Mutating a minibinder against a Pasteurellaceae adhesin

The surface this binder covered on its target, an adhesin from Pasteurellaceae, consisted mostly of β-strands bordered by loops, with a mix of aromatic, aliphatic and charged side chains. All structures and binding effects described here were inferred by computation, and none was observed in an experiment.

Target sequence: MRKLTIFALTALCVTPVLAASNDVIFSCTAINGSPIEVKKVGNDYQFKYGKTVFKNAIKDVLQNPNSYIATGSGFITSSLALRNKGYSYIIQFIQPRNAPINIDDPNLYIEKDDNMQTVKCDTSKSIFQKFDVKAMRPGP

Starting binder, 93 residues: GTKTTTIIVENTGYPPLAGKSPDEPSRFRVRANKPPGVKATITVKGKAILRRQEEEDSVMVTFDLKPGEEVEVTATADDENATLYVEASFVDR

The two are predicted to dock like this:
Amino acid sequence: MRKLTIFALTALCVTPVLAASNDVIFSCTAINGSPIEVKKVGNDYQFKYGKTVFKNAIKDVLQNPNSYIATGSGFITSSLALRNKGYSYIIQFIQPRNAPINIDDPNLYIEKDDNMQTVKCDTSKSIFQKFDVKAMRPGP
Amino acid sequence: GTKTTTIIVENTGYPPLAGKSPDEPSRFRVRANKPPGVKATITVKGKAILRRQEEEDSVMVTFDLKPGEEVEVTATADDENATLYVEASFVDR
């Protein structure tokens, strides 16, 4: 009779040790569960959402007309736009002027021609941003 | 009661759009953000609205402005107590 001794190494369930990368400039989890991330890779920003992964040169991202910081209606709007294969990928959120630690309405907009799809971030999960505000243009 | 917010959207030519002729209009989108369940509309004074979109928590319109043109854009929500904020962006073409 073979007794299988199950070594239950109850592995401490390895939550992956996510060392907060100093290179991440935006991250959230979309409502569908897929992560959305922009990170600095050398002189590029790398965008990732689901199977879509691409890079844009940082200077081109910052010169994109839809990359900006805008003040209006009691909010600060931050918008970062990247391009891939004829699509625009626009990360946008607002911060109330009276509570700027709060990140409200974080969304990814995917746009081609006049068609726009909205991918909402799940606000019940972590949302991170550190846009380079001093390098970003005023909005329209 | 209603709540109304108005902004001015201007095509100053900034930032420059590479590959466009100097007379070519830029396409703009205005989004009015509102709570779900609140009805809102957007009016663009004196310009044709090329596209309207409505979502649970926003309404959007697109229109063209030639360089040097500006328009008054008004958002109206049917709840005077609603948080309503309005922003403009470029439609990348």
């Amino acid at each position: 009779m073979r007794k299988l001794t199950i070594f239950a190494l109850t592995a401490l369930c390895v939550t992956p040790v996510l060392a907060a990368s100093n290179d991440v400039i935006f991250s959230c989890t979309a409502i569908n569960g897929s992560p959305i991330e922009v990170k600095k890779v050398g002189n590029d920003y790398q965008f990732k959402y689901g199977k879509t992964v691409f890079k844009n040169a940082i200077k081109d991202v910052l010169q994109n007309p839809n990359s900006y910081i805008a003040t209006g209606s009691g909010f600060i709007t931050s918008s970062l736009a990247l391009r891939n294969k004829g699509y625009s990928y626009i990360i946008q959120f607002i911060q109330p002027r009276n509570a700027p630690i709060n990140i409200d309405d974080p969304n990814l907009y995917i746009e081609k021609d006049d068609n726009m799809q909205t991918v909402k971030c799940d606000t019940s999960k972590s949302i991170f941003q550190k846009f380079d505000v001093k390098a970003m243009r005023p909005g329209p | 009661g209603t709540k109304t917010t108005t902004i001015i959207v201007e095509n100053t030519g900034y930032p420059p759009l590479a590959g466009k002729s100097p007379d070519e209009p830029s396409r703009f989108r205005v989004r009015a953000n509102k709570p779900p369940g609140v009805k809102a509309t957007i009016t663009v004074k004196g310009k044709a609205i090329l596209r309207r979109q409505e979502e649970e928590d926003s309404v959007m319109v697109t229109f063209d402005l030639k360089p040097g043109e500006e328009v008054e854009v008004t958002a109206t929500a049917d709840d005077e107590n609603a948080t309503l904020y309005v922003e403009a962006s470029f439609v990348d073409r």

The target's strands presented Phe75, Ile90, Gln92, Ile94, Tyr109, Glu111 and Met116, while its loops supplied Pro65, Asp104, Asp105, Asp114 and the tail from Arg137 to Pro140. Each variant was made from, and compared with, the best design so far, called the working design. At first this was the starting binder, which could not be placed reliably on the target.

1. R27K+R51E made computed binding go down. The mutations kept a positive charge on binder strand 2 and reversed one on strand 4. Neither design had a dependable placement, so no contact could explain the decline.

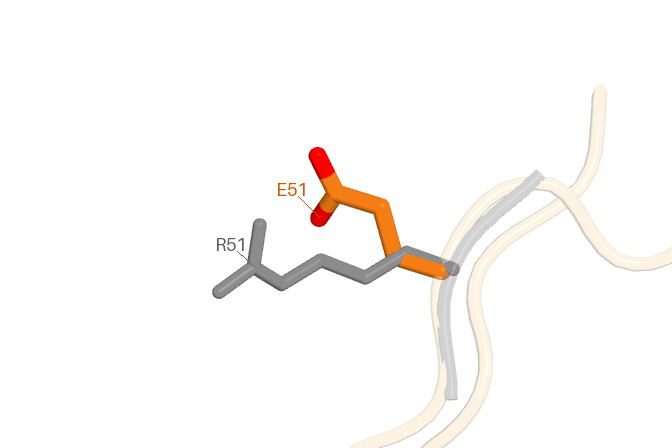
Close-up of R51E, with the old binder laid onto the new pose, the old side chain gray and the new one orange; target residues, blue in other close-ups, are too distant to be drawn. In every panel, a dashed line is a polar contact in that particular model; the text goes by what most predictions agree on, which may be fewer bonds.

2. R51K+M60L gave a poorer predicted binder. Both mutations were conservative, preserving charge on strand 4 and hydrophobicity on strand 5. Lysine offers fewer hydrogen bonds than arginine, but the binding geometry was too uncertain to test that explanation.

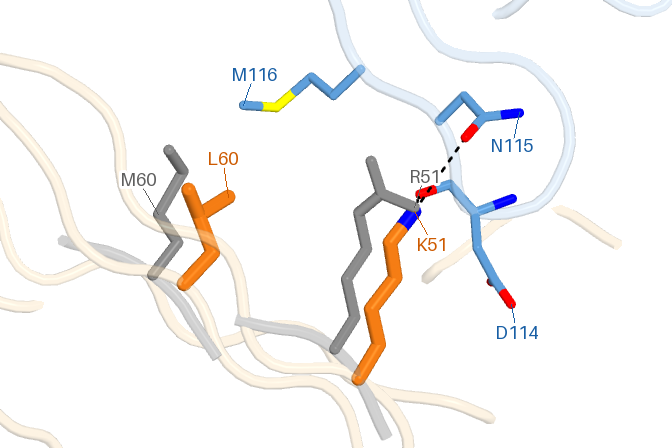
R51K and M60L are shown with target Asp114, Asn115 and Met116.

3. T5I+Y14R was predicted to impair binding. Strand 1 lost a hydroxyl, and a binder loop exchanged an aromatic ring for a flexible, charged chain. No trustworthy contacts indicated which mattered.

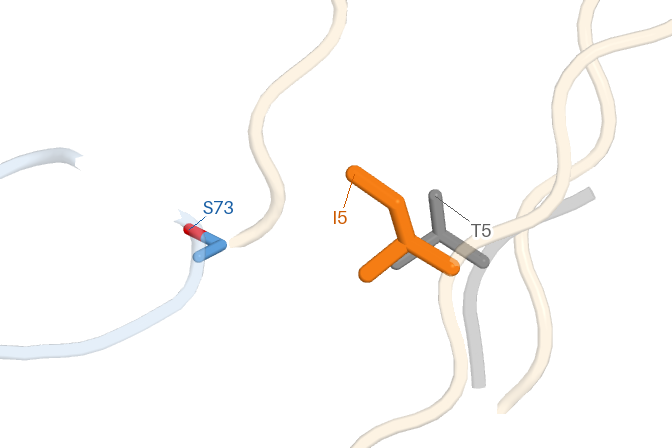
T5I is shown with target Ser73.

4. L17K+F90L was computed to be unfavorable. A hydrophobic loop residue became charged, and a ring on strand 7 gave way to a smaller aliphatic group. The interface remained undefined, as did the cause.

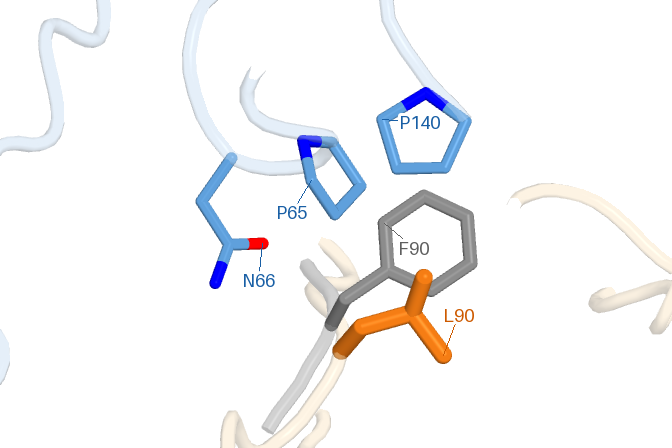
F90L is shown with target Pro65, Asn66 and Pro140.

5. With A88I+F90L, computed binding went down. Strand 7 gained bulk at position 88 and again lost its ring at 90. The repetition suggested that leucine suited position 90 poorly, although it was never tested alone or in a reliable pose.

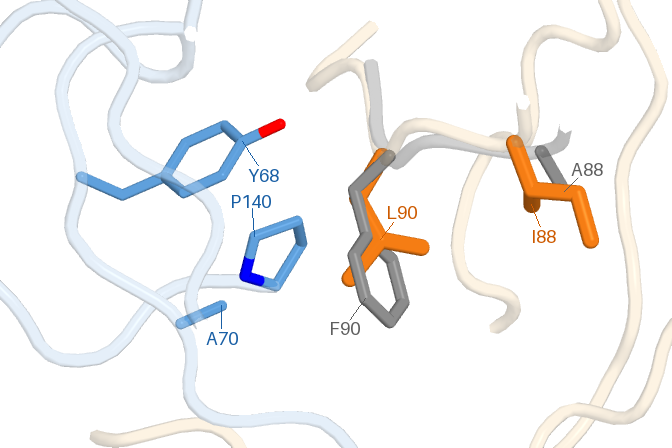
A88I and F90L are shown with target Tyr68, Ala70 and Pro140, the old binder laid onto the new pose.

6. R31T+F90W was a poorer predicted binder. It removed a long, positive side chain from strand 2 and enlarged the ring on strand 7. Without a credible complex, neither mutation could be tied to a contact.

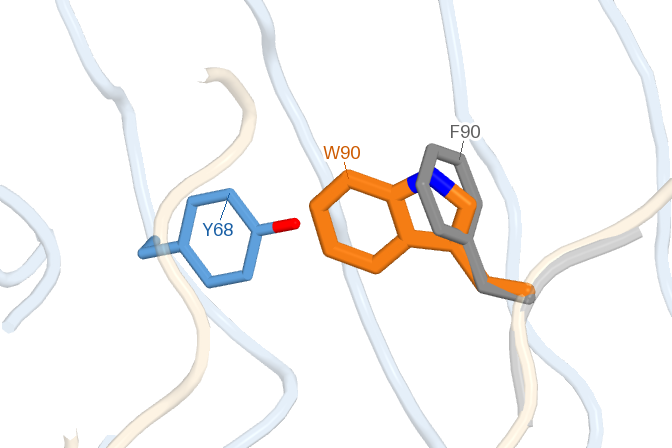
F90W is shown with target Tyr68, the old binder laid onto the new pose.

7. Y85A+D92Q was predicted to impair binding. Alanine stripped an aromatic ring from strand 7, and glutamine neutralized a charge in the following loop. The binder's position stayed uncertain, leaving the loss unexplained.

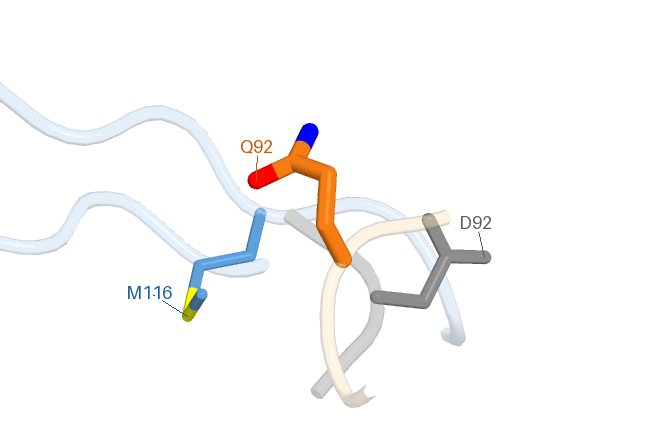
D92Q is shown with target Met116, the old binder laid onto the new pose.

8. Y85Q+D92N was computed to be unfavorable, so the starting binder remained the working design. Amides apparently could not stand in for the ring, the charge or both, though there were still no dependable contacts to consult.

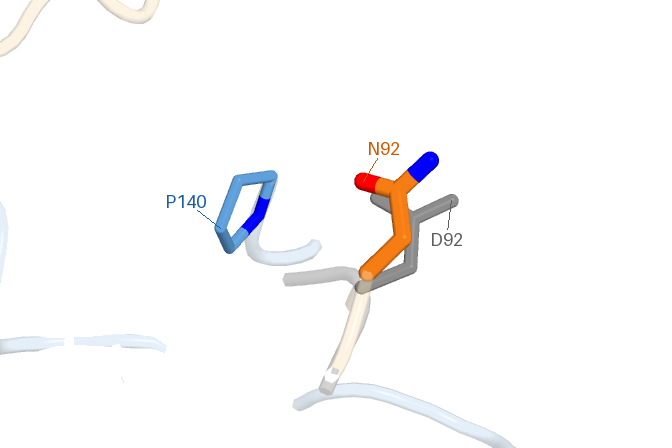
D92N is shown with target Pro140, the old binder laid onto the new pose.

9. With E10K+S89F, computed binding went up sharply, and this variant became the working design. The binder now took a well-defined pose. Its Phe89, on strand 7, lay against target Ile90, Gln92, Tyr109 and Met116, a largely hydrophobic patch that a phenyl ring can cover far better than serine can. Its Lys10, on strand 1, formed a backbone-to-backbone hydrogen bond with target Pro140. Because that bond needs no particular side chain, the ring seemed the likelier cause, but the mutations were never separated.

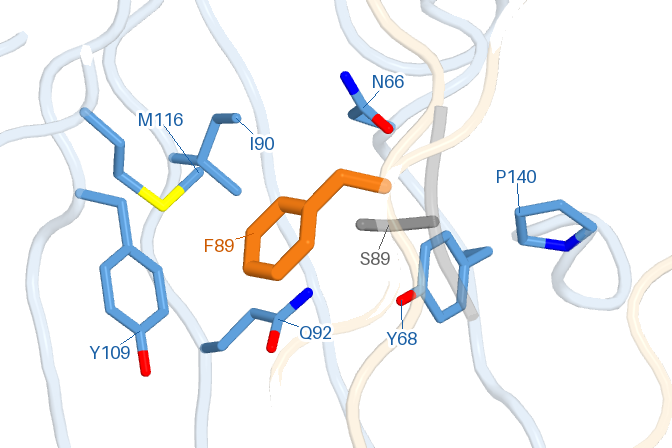
S89F is shown with target residues including Ile90, Gln92, Tyr109 and Met116.

10. R29Y+R31Y produced a far poorer predicted binder. On strand 2 of the working design, Arg29 formed a salt bridge with target Glu111 and rested on Met116, while Arg31 lay against target Tyr109 and hydrogen-bonded to Thr118. With two tyrosines, the defined pose was lost. Rigid, neutral rings probably could not reproduce arginine's reach and charge at one or both sites.

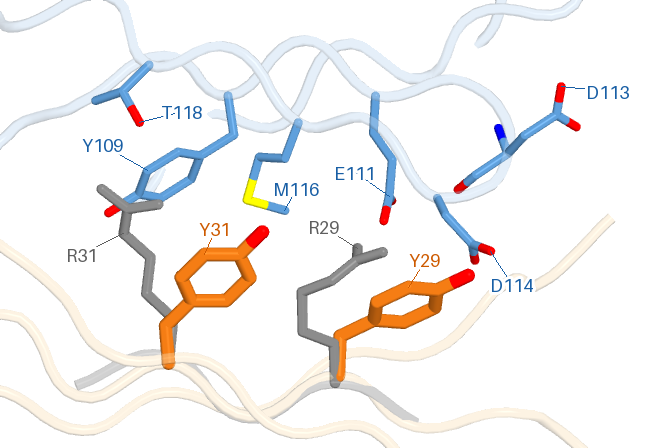
R29Y and R31Y are shown with target Tyr109, Glu111, Met116 and Thr118, the variant laid onto the earlier design's pose.

11. T5L+R31W was predicted to impair binding severely. Binder Thr5 had touched target Phe75, and binder Arg31 had engaged Tyr109 and Thr118, but the variant could no longer be placed reliably. A second large loss with an aromatic at position 31 pointed to a need for arginine there, though leucine on strand 1 may have contributed.

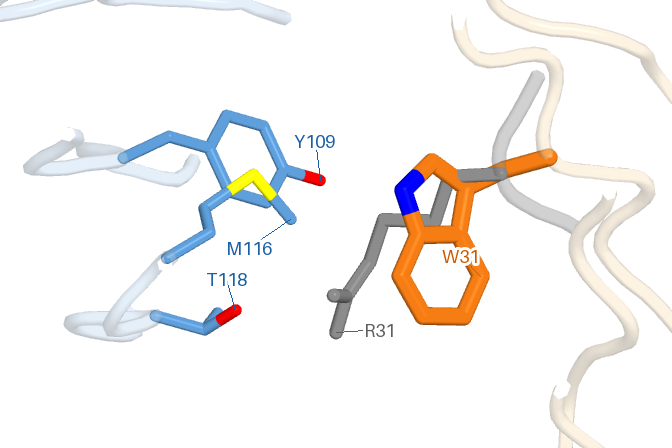
R31W is shown with target Tyr109, Met116 and Thr118.

12. T12R+E87T was predicted to improve binding, and both mutations were carried forward. In a binder loop, Thr12 had made no lasting contact, whereas Arg12 lay along target Pro138 and hydrogen-bonded to the Gly139 backbone. On strand 7, Glu87 had touched target Gln92 and bonded to Tyr109, but sat near the like charge of Asp105. Thr87 instead nestled against target Thr77 and Ile94 and hydrogen-bonded to Gln92. Elsewhere, binder Arg31 traded its bond to Thr118 for a salt bridge with Asp105, binder Tyr14 bonded to the Pro138 backbone, and the binder's Ala88 backbone bonded to Gln92. Binder Asn33 lost its bond to Tyr109, and binder Tyr85 its packing against Asp105. Relief of repulsion and a better hold on the target's tail were both plausible causes.

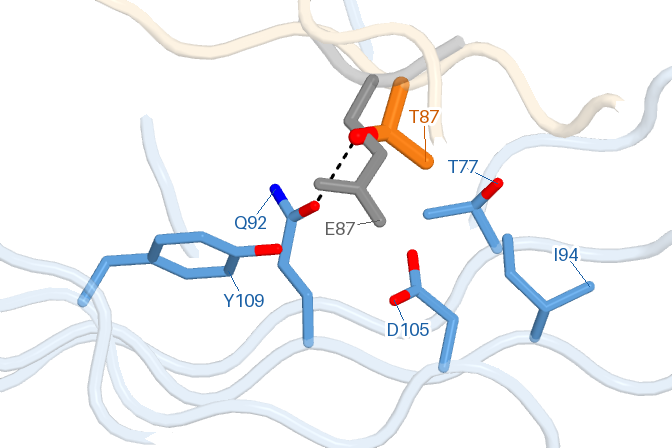
E87T is shown with target Thr77, Gln92, Ile94, Asp105 and Tyr109.

13. R29T+D92Y left computed binding about the same and was not kept. Binder Thr29 gave up arginine's contacts with target Glu111, Met116 and the Asp114 backbone. In the binder's end loop, Tyr92 replaced a salt bridge to target Arg83 with packing against Arg83 and Pro65. Binder Tyr14 also let go of the target's tail, and Thr87 of target Ile94. Either the new packing compensated, or the lost contacts were worth less than they appeared.

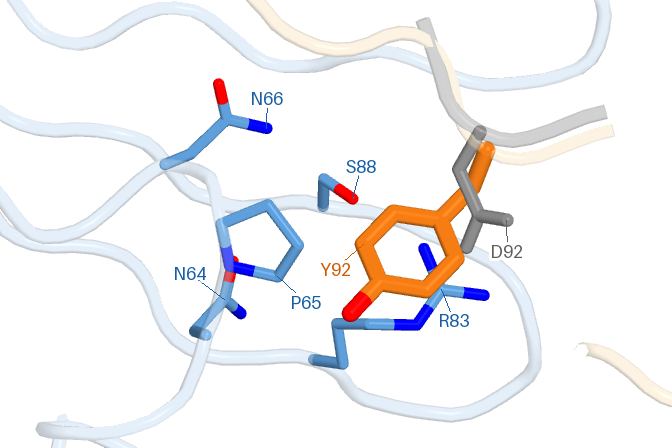
D92Y is shown with target Asn64, Pro65, Asn66, Arg83 and Ser88.

14. N33R+F90Y was computed to be roughly neutral, and the working design stood. On strand 2, Arg33 added a salt bridge to the existing contact with target Asp105. Binder Tyr90 kept phenylalanine's packing against target Pro65 and its backbone bond to Asn66, and also reached Pro140. The additions brought no evident benefit, perhaps partly because binder Arg31 already paired with Asp105.

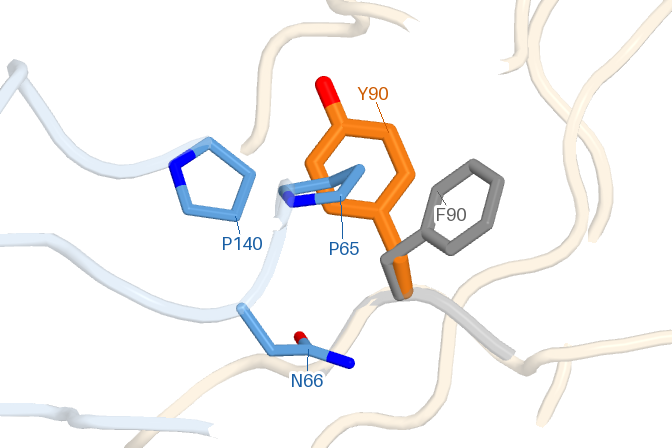
F90Y is shown with target Pro65, Asn66 and Pro140.

15. F28W+R29V gave a poorer predicted binder and was set aside. On strand 2, Trp28 met target Pro140 as phenylalanine had, while Val29 lost all of arginine's contacts. Binder Lys10 and Ala88 gained contacts with Pro140, but Arg12 and Tyr14 lost their hydrogen bonds to the target's tail. Since threonine at 29 had been tolerated in another pairing, the larger ring may have disturbed the tail, although valine could not be cleared.

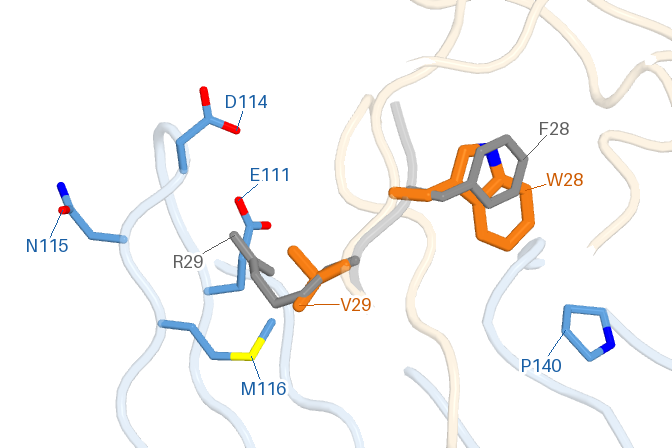
F28W and R29V are shown with target Glu111, Asp114, Asn115, Met116 and Pro140.

16. R29N+R93N made little difference to predicted binding and was not adopted. Binder Asn29 held only a hydrogen bond to target Glu111, and the terminal residue 93 grazed target Asp113 instead of Asp114. Binder Arg31 swapped its Asp105 salt bridge for a bond to Thr118, binder Asp92 gained a bond to Ser88, and binder Thr87 left Ile94. Charge at position 29 thus appeared dispensable in this setting.

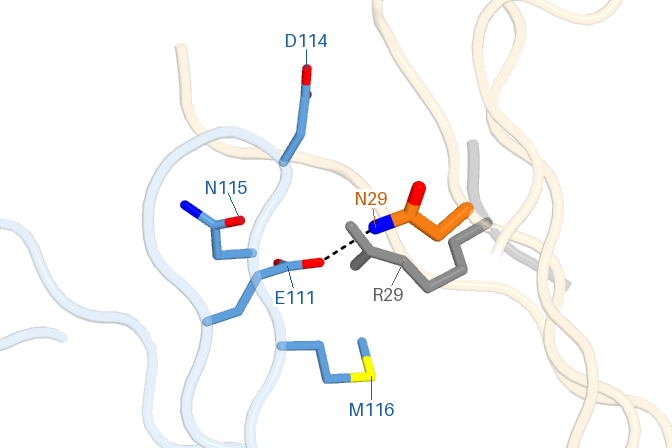
R29N is shown with target Glu111, Asp114, Asn115 and Met116.

The best design overall was variant 12, carrying E10K+T12R+E87T+S89F. It was a far better predicted binder than the start, with a confidently modelled interface.

Its sequence: GTKTTTIIVKNRGYPPLAGKSPDEPSRFRVRANKPPGVKATITVKGKAILRRQEEEDSVMVTFDLKPGEEVEVTATADDENATLYVTAFFVDR

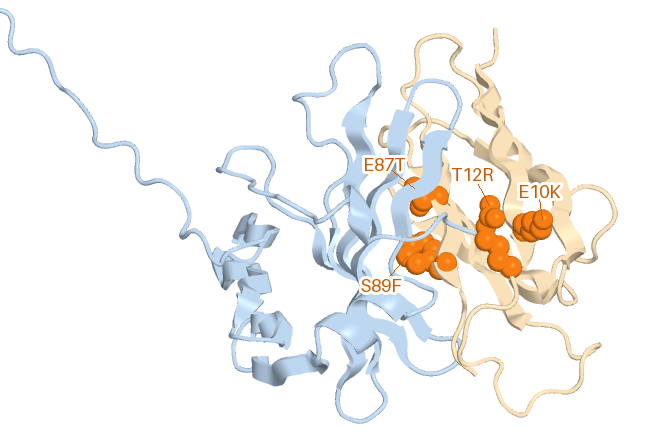
The whole final complex is shown with the target pale blue, the binder pale orange and the side chains that differ from the start as orange spheres.

The predictions favored a binder whose strand 7 covered the target's sheet, with phenylalanine at 89 over Ile90, Tyr109 and Met116, a small, neutral threonine at 87 bonding to Gln92, and tyrosine at 85 against Phe75, Ile94 and Asp104. Either phenylalanine or tyrosine served at 90, beside target Pro65. They also favored arginine at binder position 31, spanning target Tyr109 and Asp105, and binder Lys10, Arg12 and Tyr14 near the target's tail. Positions 29, 33, 92 and 93 each accepted some change.

Every mutation came in a pair, so single-residue lessons remained inferences. With that caution, the predictions argued against an acidic side chain near target Asp105, aromatics or threonine at binder position 31, and loss of binder Tyr85 or Arg51, the latter bonded to the target's Asp114 backbone. They also disfavored variants with larger aliphatics at 5, tryptophan at 28, or leucine or tryptophan at 90.